Biochemist: The target is a nitroreductase family deazaflavin-dependent oxidoreductase from a Chloroflexota bacterium: MDEIGLSLAGDGRVALLTTSGSRTGQPRTTAVGFVEEPDGSILVAATDPEAAWARNLDADPACEVEIGGRRFEATADRLGSVDHARAVHELILRYGTPSEGLGRGPSFRLEPIGEND

The starting binder is a nanobody: QVQLQESGGGLVQAGESLRLSCAASGGTSSIDTMGWFRQAPGKEREFVASINWSDGSTYAMDFVKGRFTISRDNSKNTLYLQMNSLKPEDTAVYYCAARTRSLSDGDFFVYDYWGQGTQVTVSS

Structure prediction before any mutation:
Amino acid sequence: MDEIGLSLAGDGRVALLTTSGSRTGQPRTTAVGFVEEPDGSILVAATDPEAAWARNLDADPACEVEIGGRRFEATADRLGSVDHARAVHELILRYGTPSEGLGRGPSFRLEPIGEND
Amino acid sequence: QVQLQESGGGLVQAGESLRLSCAASGGTSSIDTMGWFRQAPGKEREFVASINWSDGSTYAMDFVKGRFTISRDNSKNTLYLQMNSLKPEDTAVYYCAARTRSLSDGDFFVYDYWGQGTQVTVSS
């Protein structure tokens, strides 16, 4: 993970998502765009159907999220088609998108199960 | 370091057109994508349209499709937004933004550089 991703995460502009490797069991941290729901959960989407962090969440939904200085544990729930379309739309409104990859990958709701500051 | 400067905003009547321009300077060879965002009073900033700087492919949100056209002039490093059939709902500050290639794996999409904004006001 590069310095720009770390800086954006520190500013709260992206989330740091830590998942357990599906093949290795070792933690993997990726910077991802997010939208926060009123209930405190966040929506994330992969642009690539084969994104490693997304496969990791399918195998083990337990993850850790860091936004700005706030860290919390969460559990991932893969979104169905209606909620997926809404999540992708909200992410595009917030971040824009490259023309390729939009909506092609899976999306998840990350629900906090404990908060670490 | 990329610097962006918008122009072309103003006050117009509903149904009229405006063309916004954004001049890019500085480290422009690193630009991957340029786009337009807008922020209406009391609302969050929202994406409008983008253009991939290398291949010219474009994307526009549904609320402006058929009315707004994003384009570029590579010889002048200038981004345009042609805004036709303007509605009062289009009233906002319009921002030019650039994303550089330093963000790599496609899992997040952040524009690094922003202009100061240009006001567009559409009266009924």

Numbering sequentially along each chain, how does it sit?

Structural biologist: Every structure and change in binding here is computed, not measured. In the binder's CDR3 loop, Phe108 lies against target Leu8, Val14, Ala31 and Val32, while Asp107 hydrogen-bonds to target Gly33 and Trp53. Framework residues Phe37, Phe47 and Met61, with CDR2's Tyr59, cover the target helix around Ile92 and the loop beyond it.

Biochemist: I'm worried Leu103Ile/Val110Trp in the nanobody might wreck binding. Should I be?

Structural biologist: No, predicted binding improves, and this becomes the running best. Trp110 keeps valine's contacts with target Leu8 and Tyr95 and adds Arg13, while Ile103 only grazes the target. The broad indole plausibly covers more surface, though neither substitution is tested alone.

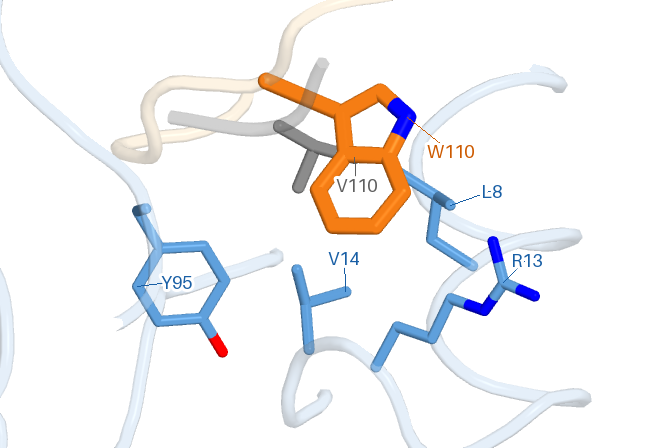
Val110Trp, with the old side chain gray, the new one orange, and target Leu8, Arg13, Val14 and Tyr95 blue. The close-ups each come from a single predicted structure, whose polar contacts are dashed; the text counts only contacts that most of the models share.

Biochemist: True or false: Ser102Asn/Tyr111Thr would outperform the running best.

Structural biologist: False, it is predicted to do far worse, with no reliable pose. Binder Ser102 has no steady contact and Tyr111 only brushes target Tyr95, Gly96 and Thr97, so contacts don't explain the loss.

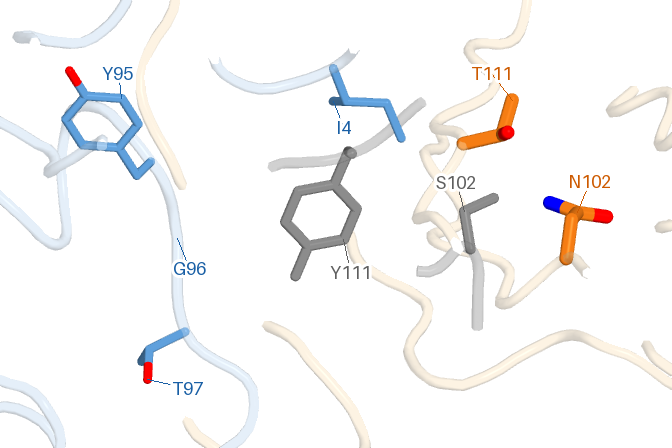
Ser102Asn/Tyr111Thr overlaid on the earlier pose, near target Ile4, Tyr95, Gly96 and Thr97.

Biochemist: Tell me if Asn52Arg/Trp110Val compromises binding.

Structural biologist: Yes, modelled binding weakens. CDR2 position 52, previously unengaged, gains a salt bridge to target Glu100, but Val110 loses target Arg13 and Tyr95, keeping only Leu8. The charge pair apparently cannot repay the lost packing.

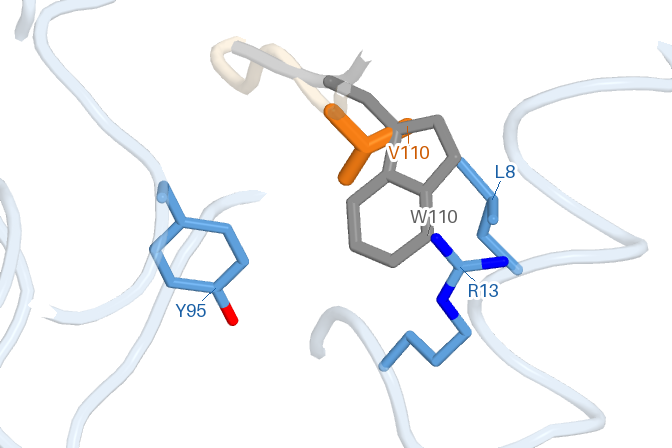
Trp110Val beside target Leu8, Arg13 and Tyr95.

Biochemist: Should I worry about Tyr59Asp/Asp105Phe?

Structural biologist: Yes, binding is predicted to worsen. Asp59 hydrogen-bonds to target Thr97 but gives up Ile92. Phe105 leaves the target's N-terminus for Leu8, Val14 and Ala31, perhaps competing with binder Phe108. The pose shifts, and binder Asp107 loses its bonds to target Ala31 and Trp53.

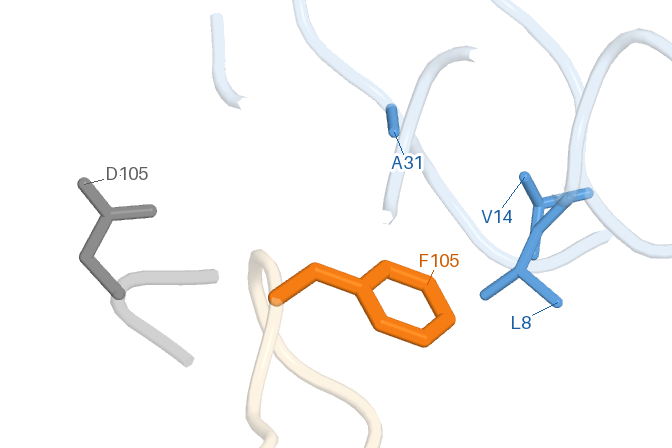
Asp105Phe near target Leu8, Val14 and Ala31, with the old binder overlaid on the new pose.

Biochemist: True or false: Trp110Val/Tyr111Lys would beat the running best.

Structural biologist: False, the prediction is far worse and gives no dependable pose. The earlier Val110 mutant still docks, which casts suspicion on replacing Tyr111, despite its faint contacts.

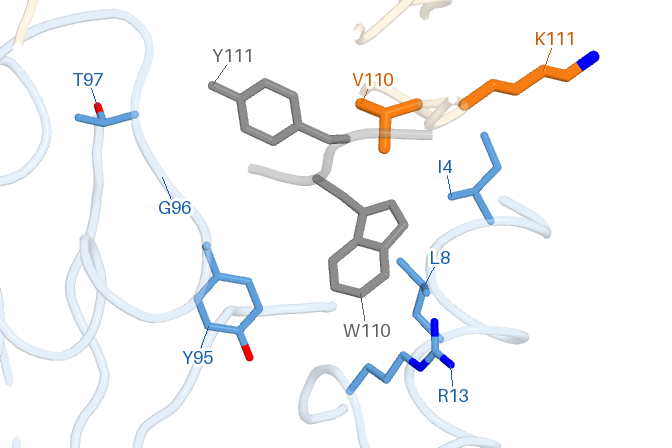
Trp110Val/Tyr111Lys overlaid on the earlier pose, near target Leu8, Arg13, Tyr95 and Thr97.

Biochemist: Does Ser102Val/Phe108Tyr compromise binding?

Structural biologist: No, it strengthens predicted binding, and both substitutions carry forward. Tyr108 retains most of phenylalanine's packing and adds hydrogen bonds to target Asp2 and the Gly5 backbone. A hydroxyl may suit this greasy patch's polar rim. Val102, like serine, makes no steady contact but could contribute indirectly.

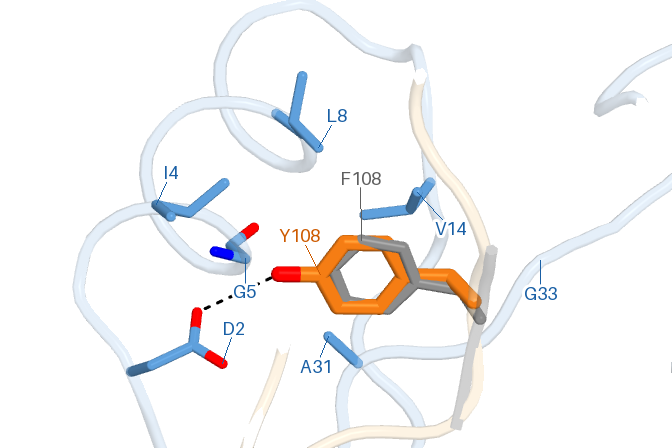
Phe108Tyr among target Asp2, Gly5, Leu8, Val14 and Ala31.

Biochemist: I'm worried Tyr108Phe/Trp110Val might hurt. Should I be?

Structural biologist: Yes, computed binding falls sharply. Phe108 loses both hydrogen bonds and now touches only target Val32 and Gly33, while Val110 reaches only target Leu8. Both positions border that leucine in the running best, so trimming them together probably loosens one shared patch.

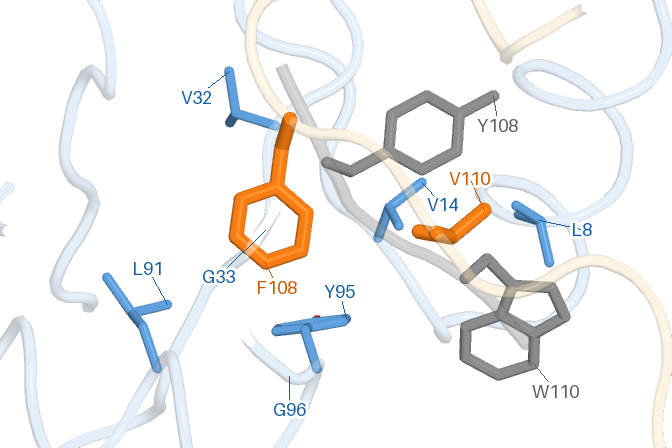
Tyr108Phe/Trp110Val with target Leu8, Val32, Gly33 and Tyr95.

Biochemist: True or false: Tyr59Trp/Trp110Arg would bind better.

Structural biologist: False, it is expected to bind far worse. Trp59 keeps target Ile92 and trades Pro98 for Ser99. Arg110 abandons target Leu8, Arg13 and Tyr95 for Ile4, possibly because a positive charge fits poorly beside Arg13.

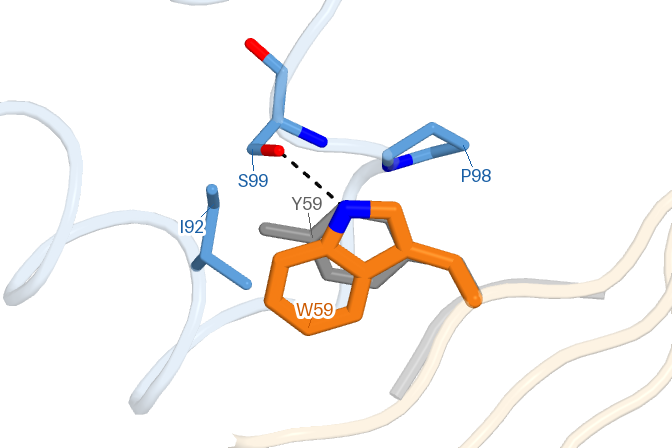
Tyr59Trp beside target Ile92, Pro98 and Ser99.

Biochemist: Tell me if Tyr108Met/Tyr111Val compromises binding.

Structural biologist: Yes, severely in the prediction, which settles on no trustworthy pose. Methionine lacks Tyr108's ring and hydroxyl, and valine replaces a ring resting on target Gly96. Their separate costs are unknown.

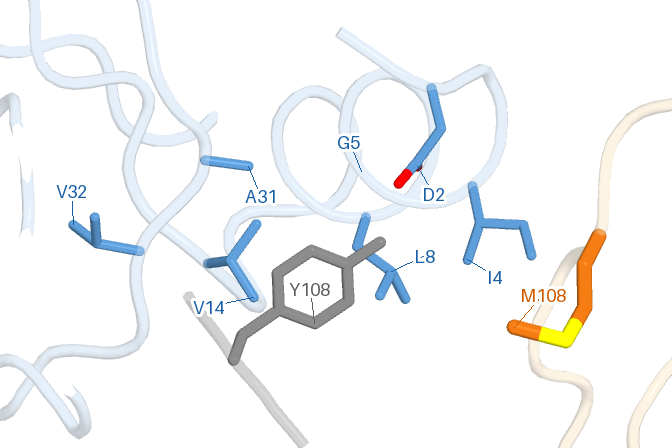
Tyr108Met overlaid on the earlier pose, near target Asp2, Gly5, Leu8 and Val14.

Biochemist: Is Tyr108Trp/Phe109Tyr cause for worry?

Structural biologist: Yes, predicted binding declines. Trp108 moves to target Ala45, Leu91, Ile92, Pro98 and Leu102, suggesting it is too bulky for tyrosine's site. Tyr109 keeps target Pro98 but loses Gly96 and Thr97, and binder Asp107 loses its backbone pairing with target Ala31 and Gly33.

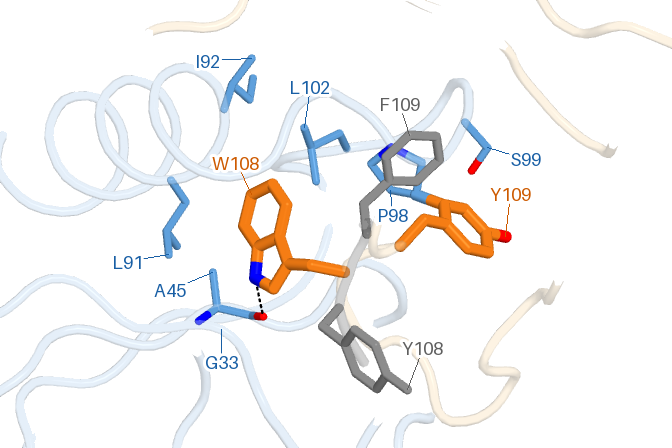
Tyr108Trp/Phe109Tyr with target Ala45, Leu91, Ile92, Pro98 and Leu102.

Biochemist: True or false: Asp105Gly/Asp107Tyr would outperform the running best.

Structural biologist: False, it is predicted to fall far behind. Tyr107 rests against target Thr47, Ala51 and Trp53 but makes none of aspartate's hydrogen bonds. Gly105 releases target Met1, and binder Tyr108 loses its bonds too. Packing seems a poor replacement for this polar network.

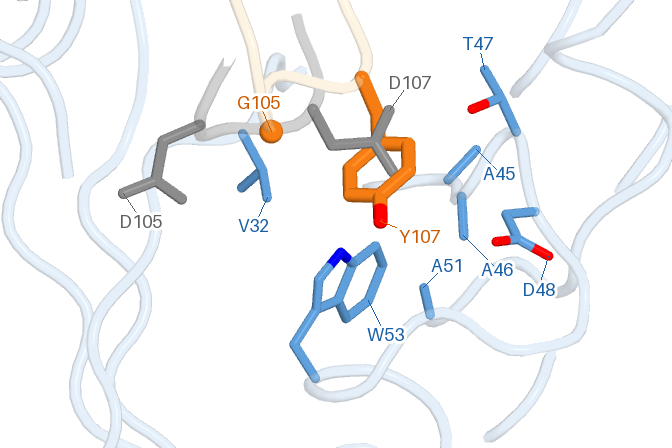
Asp105Gly/Asp107Tyr with target Thr47, Ala51 and Trp53.

Biochemist: Does Tyr108Phe/Phe109Leu compromise binding?

Structural biologist: Yes, modelled binding is weaker. Phe108 stays on the hydrophobic patch without the bonds to target Asp2 and Gly5. Leu109 exchanges target Pro98 for Tyr95, while binder Trp110 loses target Arg13 and Tyr95, so the disturbance appears to spread along the loop.

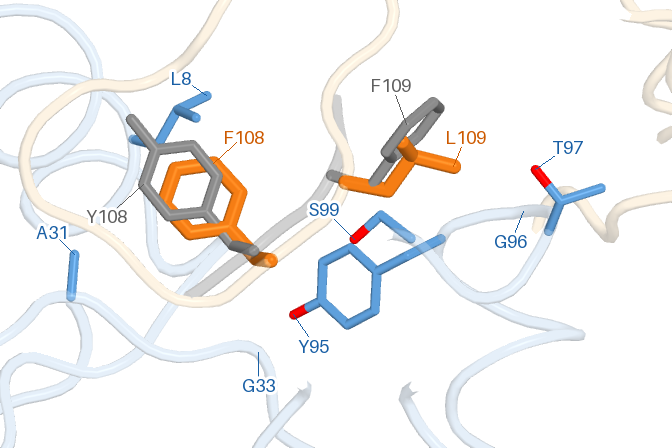
Tyr108Phe/Phe109Leu with target Leu8, Ala31, Tyr95, Gly96 and Thr97.

Biochemist: Should Tyr108Thr/Phe109Tyr worry me?

Structural biologist: Yes, binding is expected to worsen. Thr108 touches only target Val14 and Val32, presumably too short to span tyrosine's site, and Tyr109 loses target Gly96. New bonds from binder Ser104 to target Asp2 apparently don't compensate.

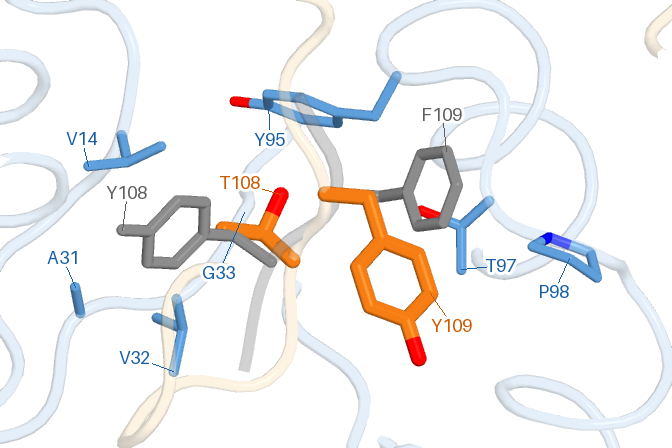
Tyr108Thr/Phe109Tyr with target Val14, Val32, Thr97 and Pro98.

Biochemist: True or false: Ser50Gly/Tyr59Gln would beat the running best.

Structural biologist: True, it is predicted to bind better and becomes the running best. In CDR2, Gln59 gives up target Ile92, keeps Pro98, and hydrogen-bonds to Ser99 and the Thr97 backbone. A flexible amide, both donor and acceptor, plausibly suits that loop. Gly50 loses only a glancing contact with target Pro98, and its share is unresolved.

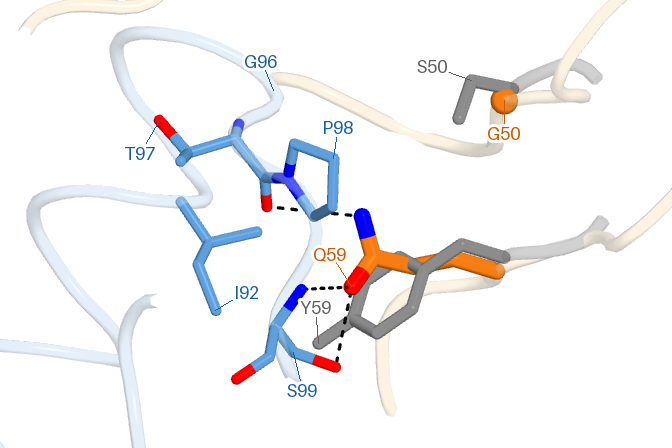
Ser50Gly/Tyr59Gln with target Ile92, Thr97, Pro98 and Ser99.

Biochemist: Tell me if Asp105Phe/Phe109Leu compromises binding.

Structural biologist: Yes, the predicted loss is large. Phe105 leaves target Asp2 for Val14 and Ala31, again perhaps crowding binder position 108. Leu109 retains only target Pro98, and binder Gln59 loses much of its hydrogen bonding.

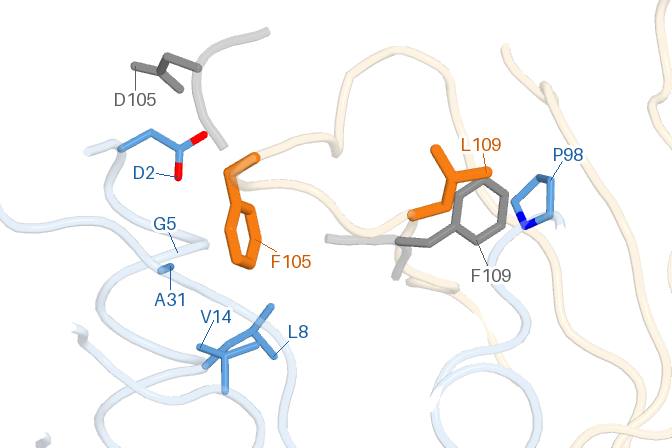
Asp105Phe/Phe109Leu near target Asp2, Val14, Ala31 and Pro98, with the old binder overlaid on the new pose.

Biochemist: I'm worried Tyr108Phe/Phe109Tyr might wreck binding. Should I be?

Structural biologist: No, predicted binding is about the same, and the running best stays. Phe108 loses its hydrogen bonds but adds target Gly33 and Tyr95. Tyr109 keeps its packing and gains a backbone bond to target Thr97. Binder Ser104 bonds to target Asp2, while binder Asp107 loses its backbone pairing, so gains and losses may cancel.

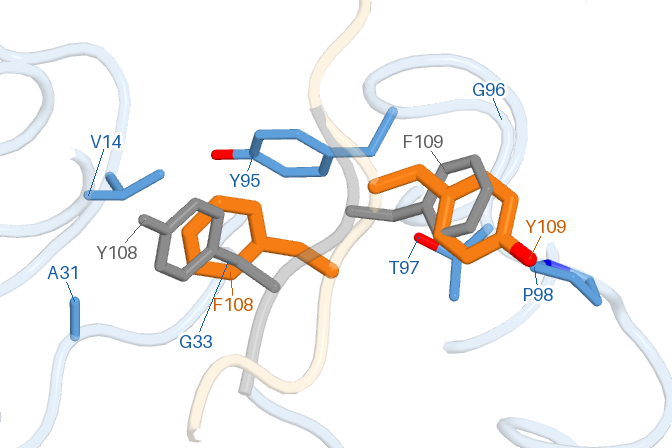
Tyr108Phe/Phe109Tyr with target Val14, Gly33, Tyr95, Thr97 and Pro98.

Biochemist: True or false: Trp110Val/Tyr111Lys would improve on this newer running best.

Structural biologist: False, it is again predicted to be far worse, without a credible pose. It removes the indole spanning target Leu8, Arg13 and Tyr95. Tyr111 hardly meets the target, so it may instead support the binder's loop shape.

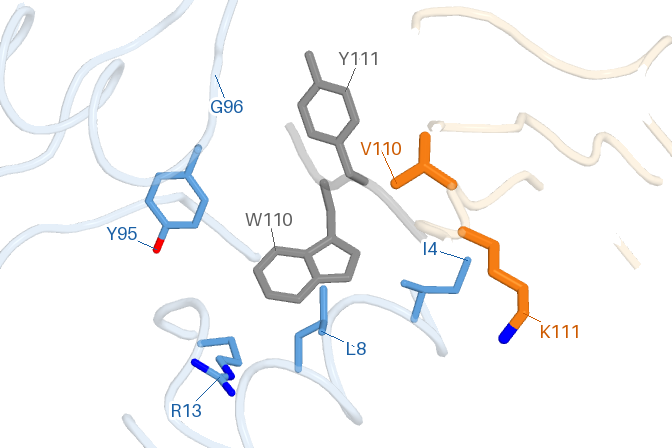
Trp110Val/Tyr111Lys overlaid on the earlier pose, near target Leu8, Arg13, Tyr95 and Gly96.

Biochemist: Which design comes out best overall?

Structural biologist: The one carrying Ser50Gly/Tyr59Gln/Ser102Val/Leu103Ile/Phe108Tyr/Val110Trp, which has a confidently modelled interface and is predicted to bind far better than the start: QVQLQESGGGLVQAGESLRLSCAASGGTSSIDTMGWFRQAPGKEREFVAGINWSDGSTQAMDFVKGRFTISRDNSKNTLYLQMNSLKPEDTAVYYCAARTRVISDGDYFWYDYWGQGTQVTVSS

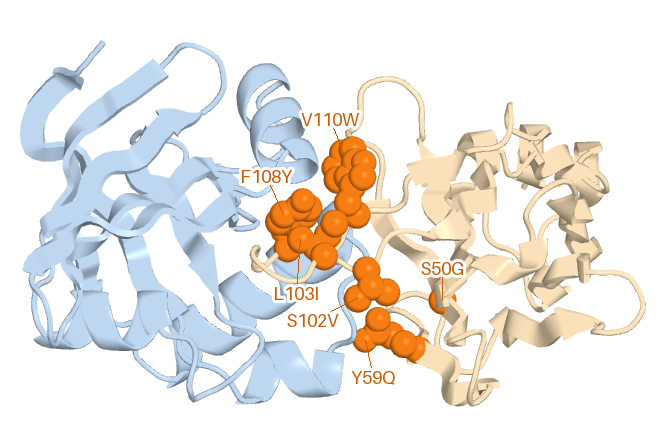
The final complex, with the target pale blue, the binder pale orange and side chains that differ from the start as orange spheres.

Biochemist: What does this target want from a binder?

Structural biologist: The predictions favor an aromatic CDR3 core edged with hydrogen bonds, though paired substitutions leave individual credit uncertain. That means tryptophan at 110 against target Leu8, Arg13 and Tyr95, and an aromatic ring at 109 over target Gly96 to Pro98. Position 108 suits tyrosine on the target's Leu8, Val14 and Ala31 patch, although phenylalanine ties when paired with Tyr109.

Around that core, they favor Asp107 bonding to target Thr47 and Trp53, Asp105 by the target's N-terminus despite the like charge of Asp2, and Gln59, accompanied by Gly50, bonding to target Thr97 and Ser99. Hydrophobic framework residues Phe37, Phe47 and Met61 cover the target helix, but no mutant tests them.

They disfavor the mutants that replace Tyr111, put valine or arginine at 110, leucine at 109, or tryptophan, methionine or threonine at 108, and those that swap Asp105 or Asp107 for an aromatic residue.